# Fitting a minibinder to the strand and helix of SUMO

This site on small ubiquitin-related modifier (SUMO) poses a mixed chemical problem. Aromatic and aliphatic side chains on a β-sheet and its neighbouring helix lie among lysines, arginines and acidic residues, so a binder must cover nonpolar surface while leaving the charges either paired or solvated. All structures and outcomes here are computed rather than measured, with effects on binding inferred by scoring the interfaces of predicted complexes.

Target sequence: MSATGGGGDGQGEEKKPGDQSAHINLKVKGQDGNEVFFRIKQSTQLKKLMTAYCDRQSVDMNSIAFLFDGRRLRAEQTPEELEMEDGDEIDAMLHQTGGWA

Starting minibinder, 90 residues: GPGEALAELLRGMSEREKRKVRRYFEGFLAIVRQELGPLSYEELEFVDRGFAQAYAFVPEPMSPEEIRRLAKHVARSARRRRRERRRRAQ

A model of the two together, with the target as the first chain:
């Protein structure tokens, strides 16, 4: 063990300034209970996740509403602006049109 | 089955890259086992797929902290599924 005692007394608990390249883990849960896991940078638009989910489910992106914290998500939004945290869940729901008017 | 998603992820990688990703998976799986204990066949398949999905989406190096966070996230989902199966079987 070369981690020897001489160097251990000056350790700091300081975190370095944020690593903006850090990923968070999100889960998208469909109405059928299917779950898909994503790593995503906090600065990446959710469009990438939404597109990947819809491709995997073979559905049209216009037919799915993605919900987080009770609000409908937009493709241009990022986890950072929504204050998403690691381990957060997104609900994918089949959109039922009828409330347009 | 277990191992299929990881094998598919590794396809086309160099031996050096495969070794690196296998080490990520080994660290991930060790933490999942700490969280859940022994894993069933179906649970192994689920967590293998979860790792492969997350890594393939952004195939960038993972720190030990990132591996730990993914493992706990996937394990939480697997634990919920395990509880649900046990309740329906009772």

The binder meets the target through its third and fourth helices and the loop between them. Each trial makes one swap in the current lead, the best binder so far, and is judged against it.

## Trial 1: p.Phe57Ile

The swap p.Phe57Ile ranks lower than the starting design. Phe57, on binder helix 3, rests against target Phe38, Arg39, Lys48, Leu49 and Ala52, bridging strand and helix. With isoleucine there is no reliable model of the complex. A shorter, β-branched side chain probably cannot fill the space as the ring does.

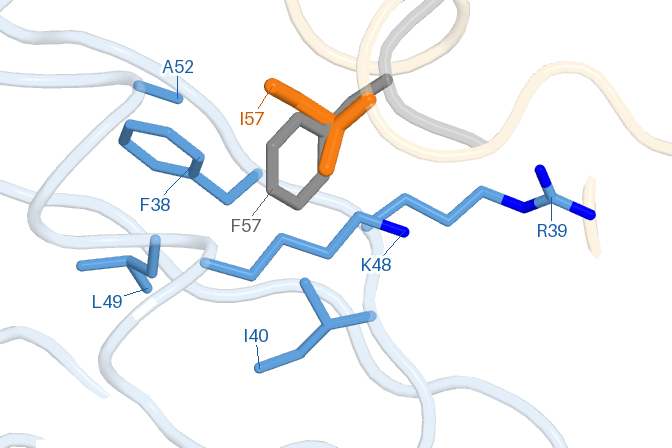
The p.Phe57Ile swap, with the old side chain gray, the new one orange, and target residues including Phe38, Leu49 and Ala52 blue. Dashes in these pictures mark polar contacts in a single prediction; the text counts only contacts that most of the models share.

## Trial 2: p.Arg81Ser

With p.Arg81Ser, the binder is predicted to bind more weakly. Arg81, on helix 4, forms a salt bridge with target Glu35. The variant cannot be placed with confidence, but serine has neither the charge nor the reach to reproduce that pairing.

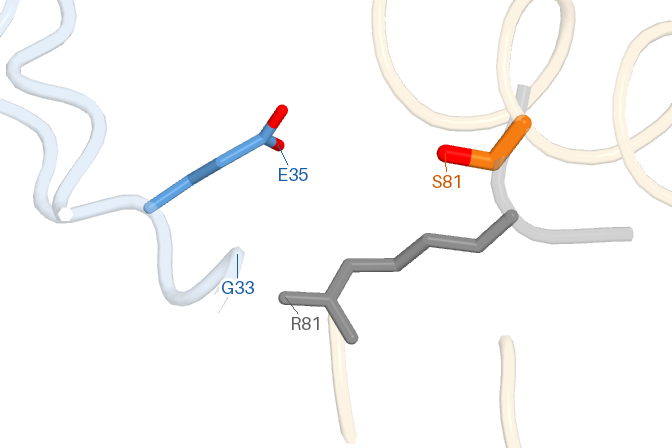
The p.Arg81Ser swap beside target Gly33 and Glu35.

## Trial 3: p.Pro61Asp

The p.Pro61Asp variant ranks higher and becomes the current lead. Both proline and aspartate at this loop position only graze target Arg39, so direct contacts do not explain the gain. Elsewhere, binder Ala54 acquires a main-chain hydrogen bond to the backbone of target Phe37. Perhaps releasing the proline's constraint lets helix 3 settle against the strand.

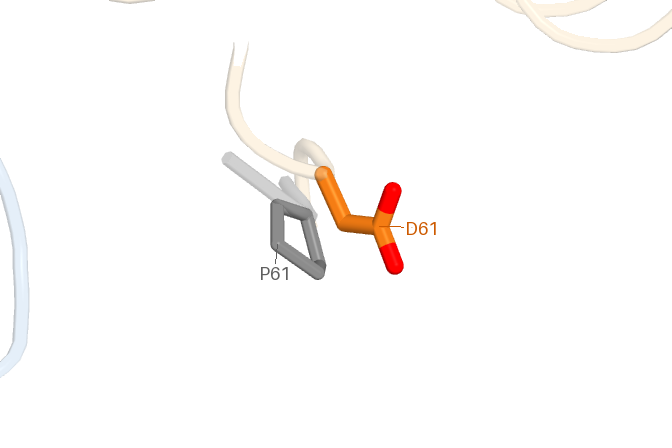
The p.Pro61Asp swap, with no target residue near enough to be drawn.

## Trial 4: p.Phe46Arg

Next, p.Phe46Arg scores below the current lead. Phe46, on helix 3, lies against target Glu35 and Phe37, whereas arginine finds no lasting partner despite the nearby acid. Binder Leu70 and His73 gain contacts, but binder Gln53 and Ala54 lose their hydrogen bonds to the backbone of target Phe37. The ring may help hold helix 3 in register.

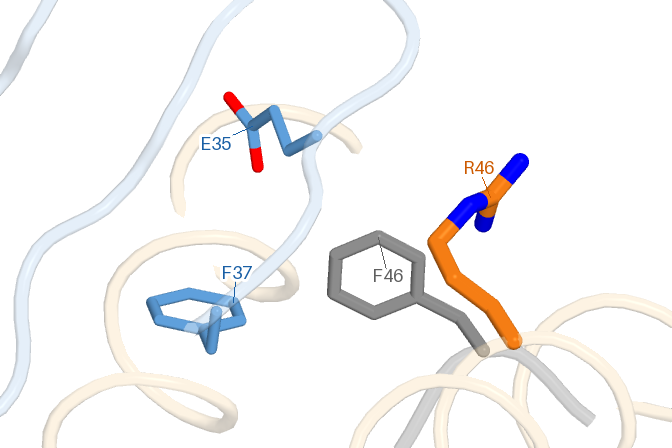
The p.Phe46Arg swap beside target Glu35 and Phe37.

## Trial 5: p.Gly50Trp

The swap p.Gly50Trp is predicted to be strongly deleterious. Gly50, on helix 3, just brushes target Phe37, and the tryptophan variant has no dependable docked arrangement. The helix probably passes too close to the strand here to admit an indole.

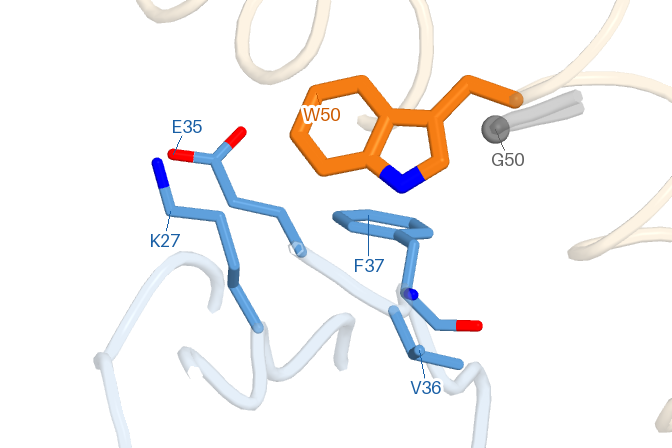
The p.Gly50Trp swap with target Lys27, Glu35, Val36 and Phe37.

## Trial 6: p.Arg81Glu

The charge reversal p.Arg81Glu ranks worse. In the current lead, Arg81 pairs with target Glu35 and also hydrogen-bonds to the backbone of target Gly33. The variant's placement is uncertain, but glutamate cannot donate that bond and would be expected to repel Glu35.

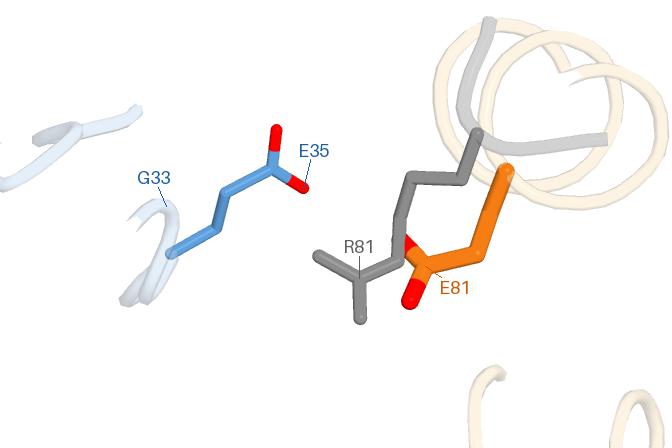
The p.Arg81Glu swap near target Gly33 and Glu35.

## Trial 7: p.Phe46Met

Weaker binding is predicted for p.Phe46Met. The ring that covers target Glu35 and Phe37 becomes a flexible thioether, and no convincing complex emerges. Hydrophobicity alone seems insufficient here, and the flat, rigid face of phenylalanine may be what matters.

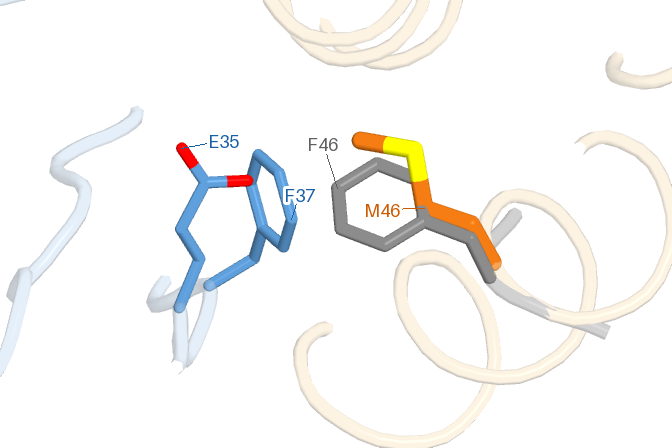
The p.Phe46Met swap next to target Glu35 and Phe37.

## Trial 8: p.Arg81His

The p.Arg81His variant scores below the current lead. Histidine hydrogen-bonds to target Glu35, but arginine's salt bridge and its bond to the target Gly33 backbone are gone. Binder Arg69 also loses its salt bridge with target Asp86. A shorter, mostly neutral donor appears to do only part of arginine's job.

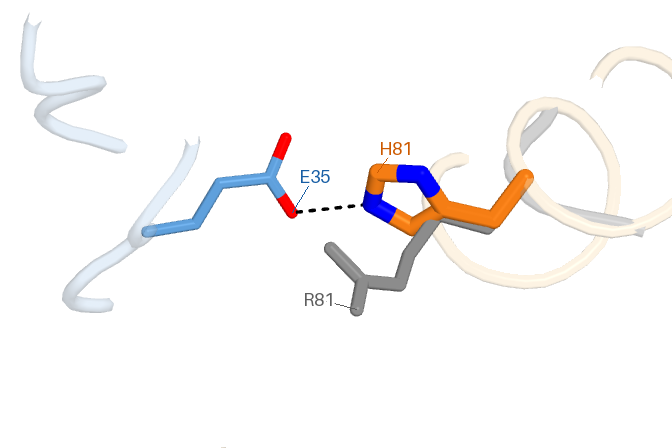
The p.Arg81His swap near target Glu35, with the old binder superimposed on the new pose.

## Trial 9: p.Phe57Leu

With p.Phe57Leu, the design ranks far lower. Binder Phe57 now touches target Ile40 as well as Phe38, Arg39, Lys48, Leu49 and Ala52. Leucine yields no trustworthy binding geometry. Since it is not β-branched, the problem it shares with isoleucine is more likely the loss of the ring's size and shape.

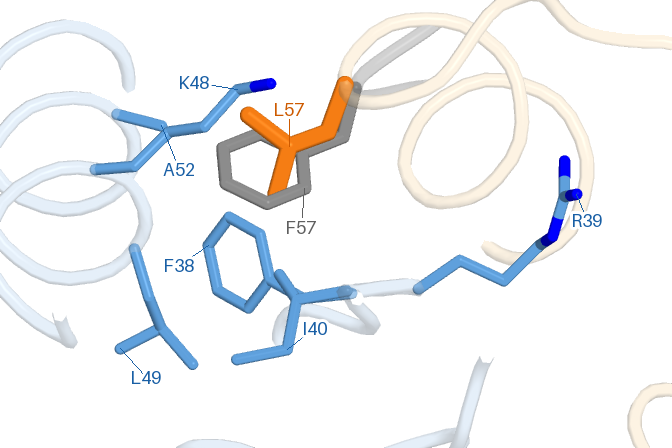
The p.Phe57Leu swap among target residues including Phe38, Ile40 and Leu49.

## Trial 10: p.Phe57Lys

The swap p.Phe57Lys is predicted to weaken binding greatly. It removes the ring from between the target's strand and helix, and the model no longer settles on a position for the binder. Lysine would bring a positive charge into a largely nonpolar groove flanked by target Arg39 and Lys48, probably compounding the lost packing.

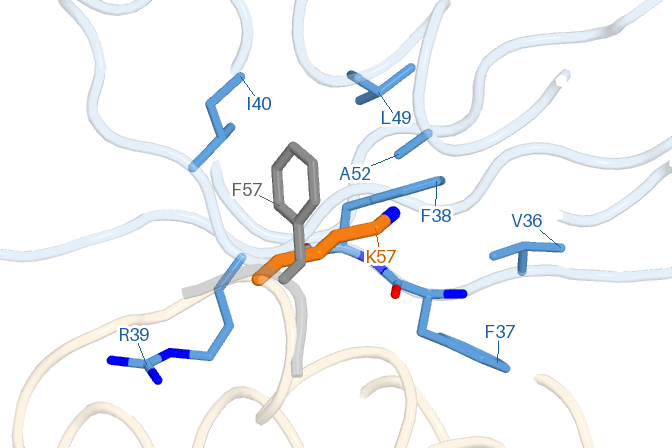
The p.Phe57Lys variant overlaid on the earlier design's pose, with target residues including Phe38, Arg39 and Leu49.

## Trial 11: p.His73Phe

The p.His73Phe variant ranks far higher and becomes the current lead, keeping Asp61. His73, on helix 4, sits against target Asn25, Lys27, Phe37 and Gly87. Phenylalanine retains these neighbours and adds target Leu26. Its slightly larger, nonpolar ring plausibly covers this face of the sheet better and costs less to desolvate.

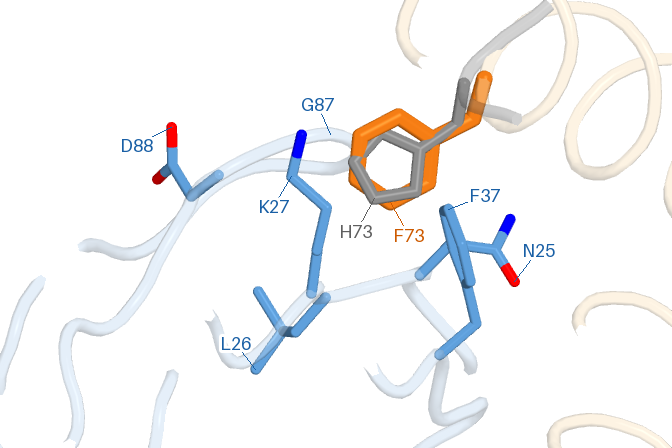
The p.His73Phe swap with target residues including Asn25, Leu26, Lys27 and Phe37.

## Trial 12: p.Leu70Tyr

Introducing p.Leu70Tyr makes the design rank far worse. Leu70, a turn from Phe73 on binder helix 4, leans on target Asn25. Tyrosine gives no credible complex, possibly because its long, rigid ring pushes the helix away from the sheet.

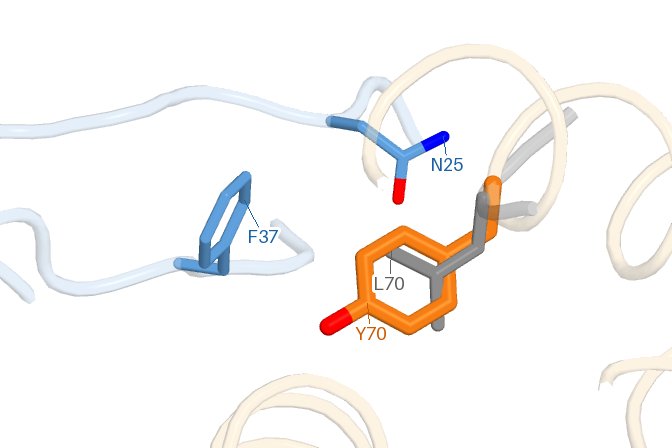
The p.Leu70Tyr swap beside target Asn25 and Phe37.

## Trial 13: p.Phe73Met

The swap p.Phe73Met is predicted to be deleterious. Methionine touches the same target residues as phenylalanine, including Leu26, so the list of neighbours does not explain the drop. Further along the helix, binder Arg80 gains a salt bridge with target Glu35, while binder Arg81 loses its bond to target Gly33. A flat, nonpolar ring may simply fit better than a flexible chain.

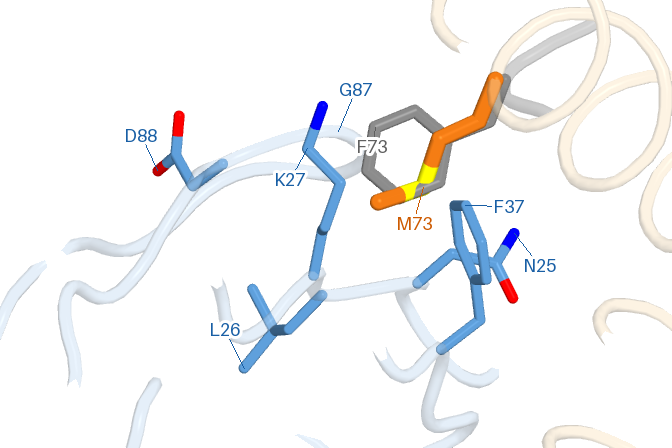
The p.Phe73Met swap with target residues including Leu26, Lys27, Phe37 and Gly87.

## Trial 14: p.Val74Leu

The p.Val74Leu variant ranks about level with the current lead and is not kept. Either side chain on helix 4 contacts target Phe37, although with leucine binder Arg81 loses its bond to the target Gly33 backbone. There seems to be room for an extra carbon, with no net benefit.

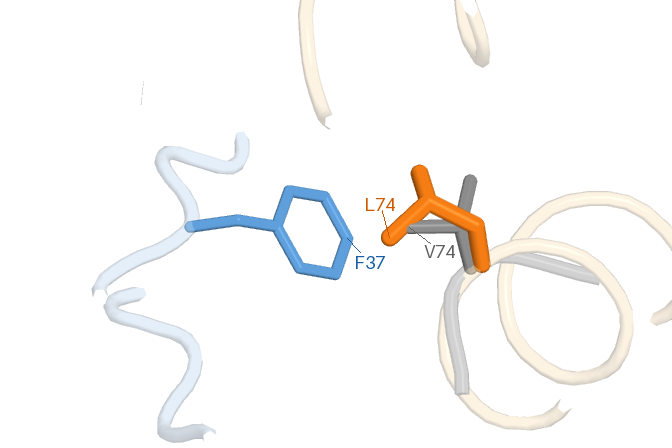
The p.Val74Leu swap next to target Phe37.

## Trial 15: p.Phe46Lys

With p.Phe46Lys, the design scores far below the current lead. Lysine makes no persistent contact where the ring covers target Glu35 and Phe37, and binder Ser77 also loses its packing against Phe37. As with arginine, a positive charge near Glu35 apparently cannot replace the aromatic contact.

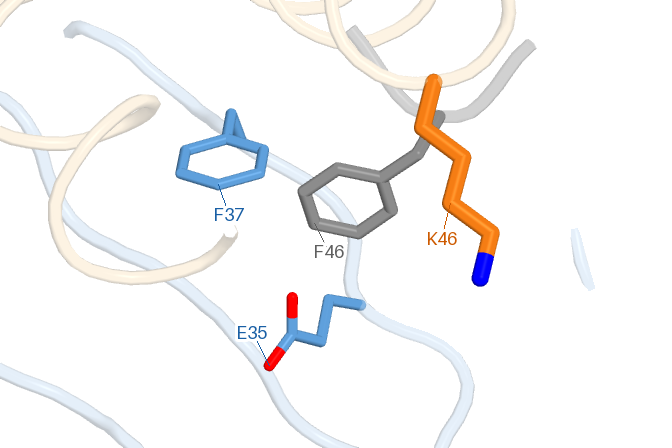
The p.Phe46Lys swap near target Glu35 and Phe37.

## Trial 16: p.Val58Asp

The p.Val58Asp variant is predicted to bind much more tightly, and Asp58 joins Asp61 and Phe73 in the current lead. Val58, in the loop, touches target His23 and Arg39 and hydrogen-bonds to Arg39 through its backbone. Aspartate gives up the packing against Arg39, keeps the rest and adds a hydrogen bond to His23. The backbone of binder Phe57 also gains a bond to target Lys48. A carboxylate probably suits this polar, basic patch better than valine's methyl groups.

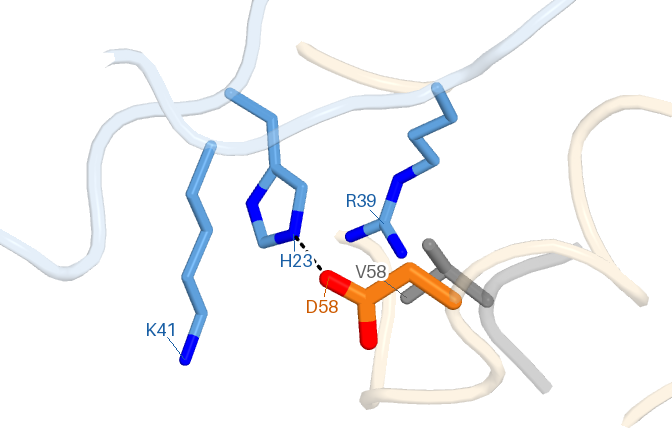
The p.Val58Asp swap with target His23, Arg39 and Lys41.

## Trial 17: p.Phe57Trp

The swap p.Phe57Trp ranks far lower. Of phenylalanine's target partners, tryptophan retains only Phe38 and Ala52. The backbone bond to target Lys48 disappears, as does the bond from binder Arg69 to the target His23 backbone. The indole is presumably too large to seat in the groove.

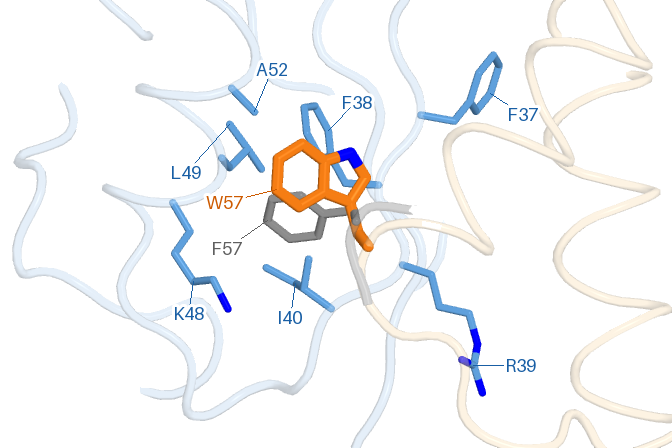
The p.Phe57Trp swap among target residues including Phe38, Lys48, Leu49 and Ala52.

## What this target wants from a binder

The best design carries p.Val58Asp, p.Pro61Asp and p.His73Phe. It ranks far above the start, and its interface is predicted with confidence.

Final sequence: GPGEALAELLRGMSEREKRKVRRYFEGFLAIVRQELGPLSYEELEFVDRGFAQAYAFDPEDMSPEEIRRLAKFVARSARRRRRERRRRAQ

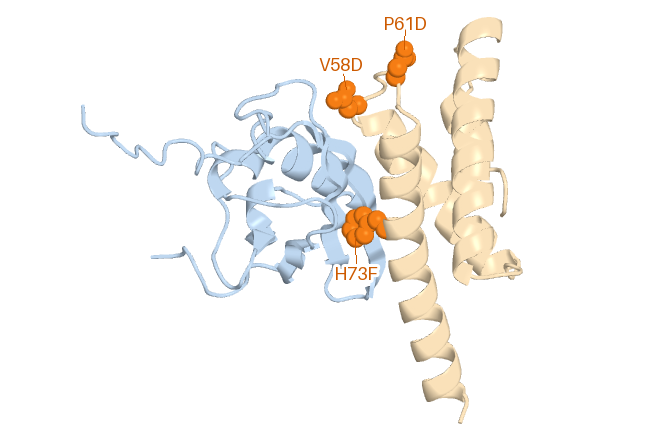
The final complex, with the target pale blue, the binder pale orange and side chains that differ from the start as orange spheres.

The predictions favor phenylalanine at three binder positions. Phe57 occupies the groove around target Phe38, Ile40 and Leu49, Phe46 covers target Glu35 and Phe37, and Phe73 lies across the sheet from target Asn25 to Lys27 and onto Phe37. Binder Gln53 and Ala54 hydrogen-bond to the backbone of that same Phe37. Nearby on the binder, glycine is preferred to tryptophan at 50 and leucine to tyrosine at 70, while 74 accepts valine or leucine.

Around this core, the models favor polar complementarity. An acidic binder loop faces target His23, Arg39 and Lys41, with Asp58 bonding to His23 and Asp61 perhaps helping indirectly. Binder Arg69 and Arg80 pair with target Asp86 and Glu89, though neither is tested by a swap. Arginine is the best residue tried at binder position 81, where in the final model it bonds to the target Gly33 backbone and no longer pairs with Glu35.

The predictions argue against aliphatic or positively charged replacements for the binder's rings wherever these are tried, against a larger ring at 57, and against aromatic bulk at 50 or 70.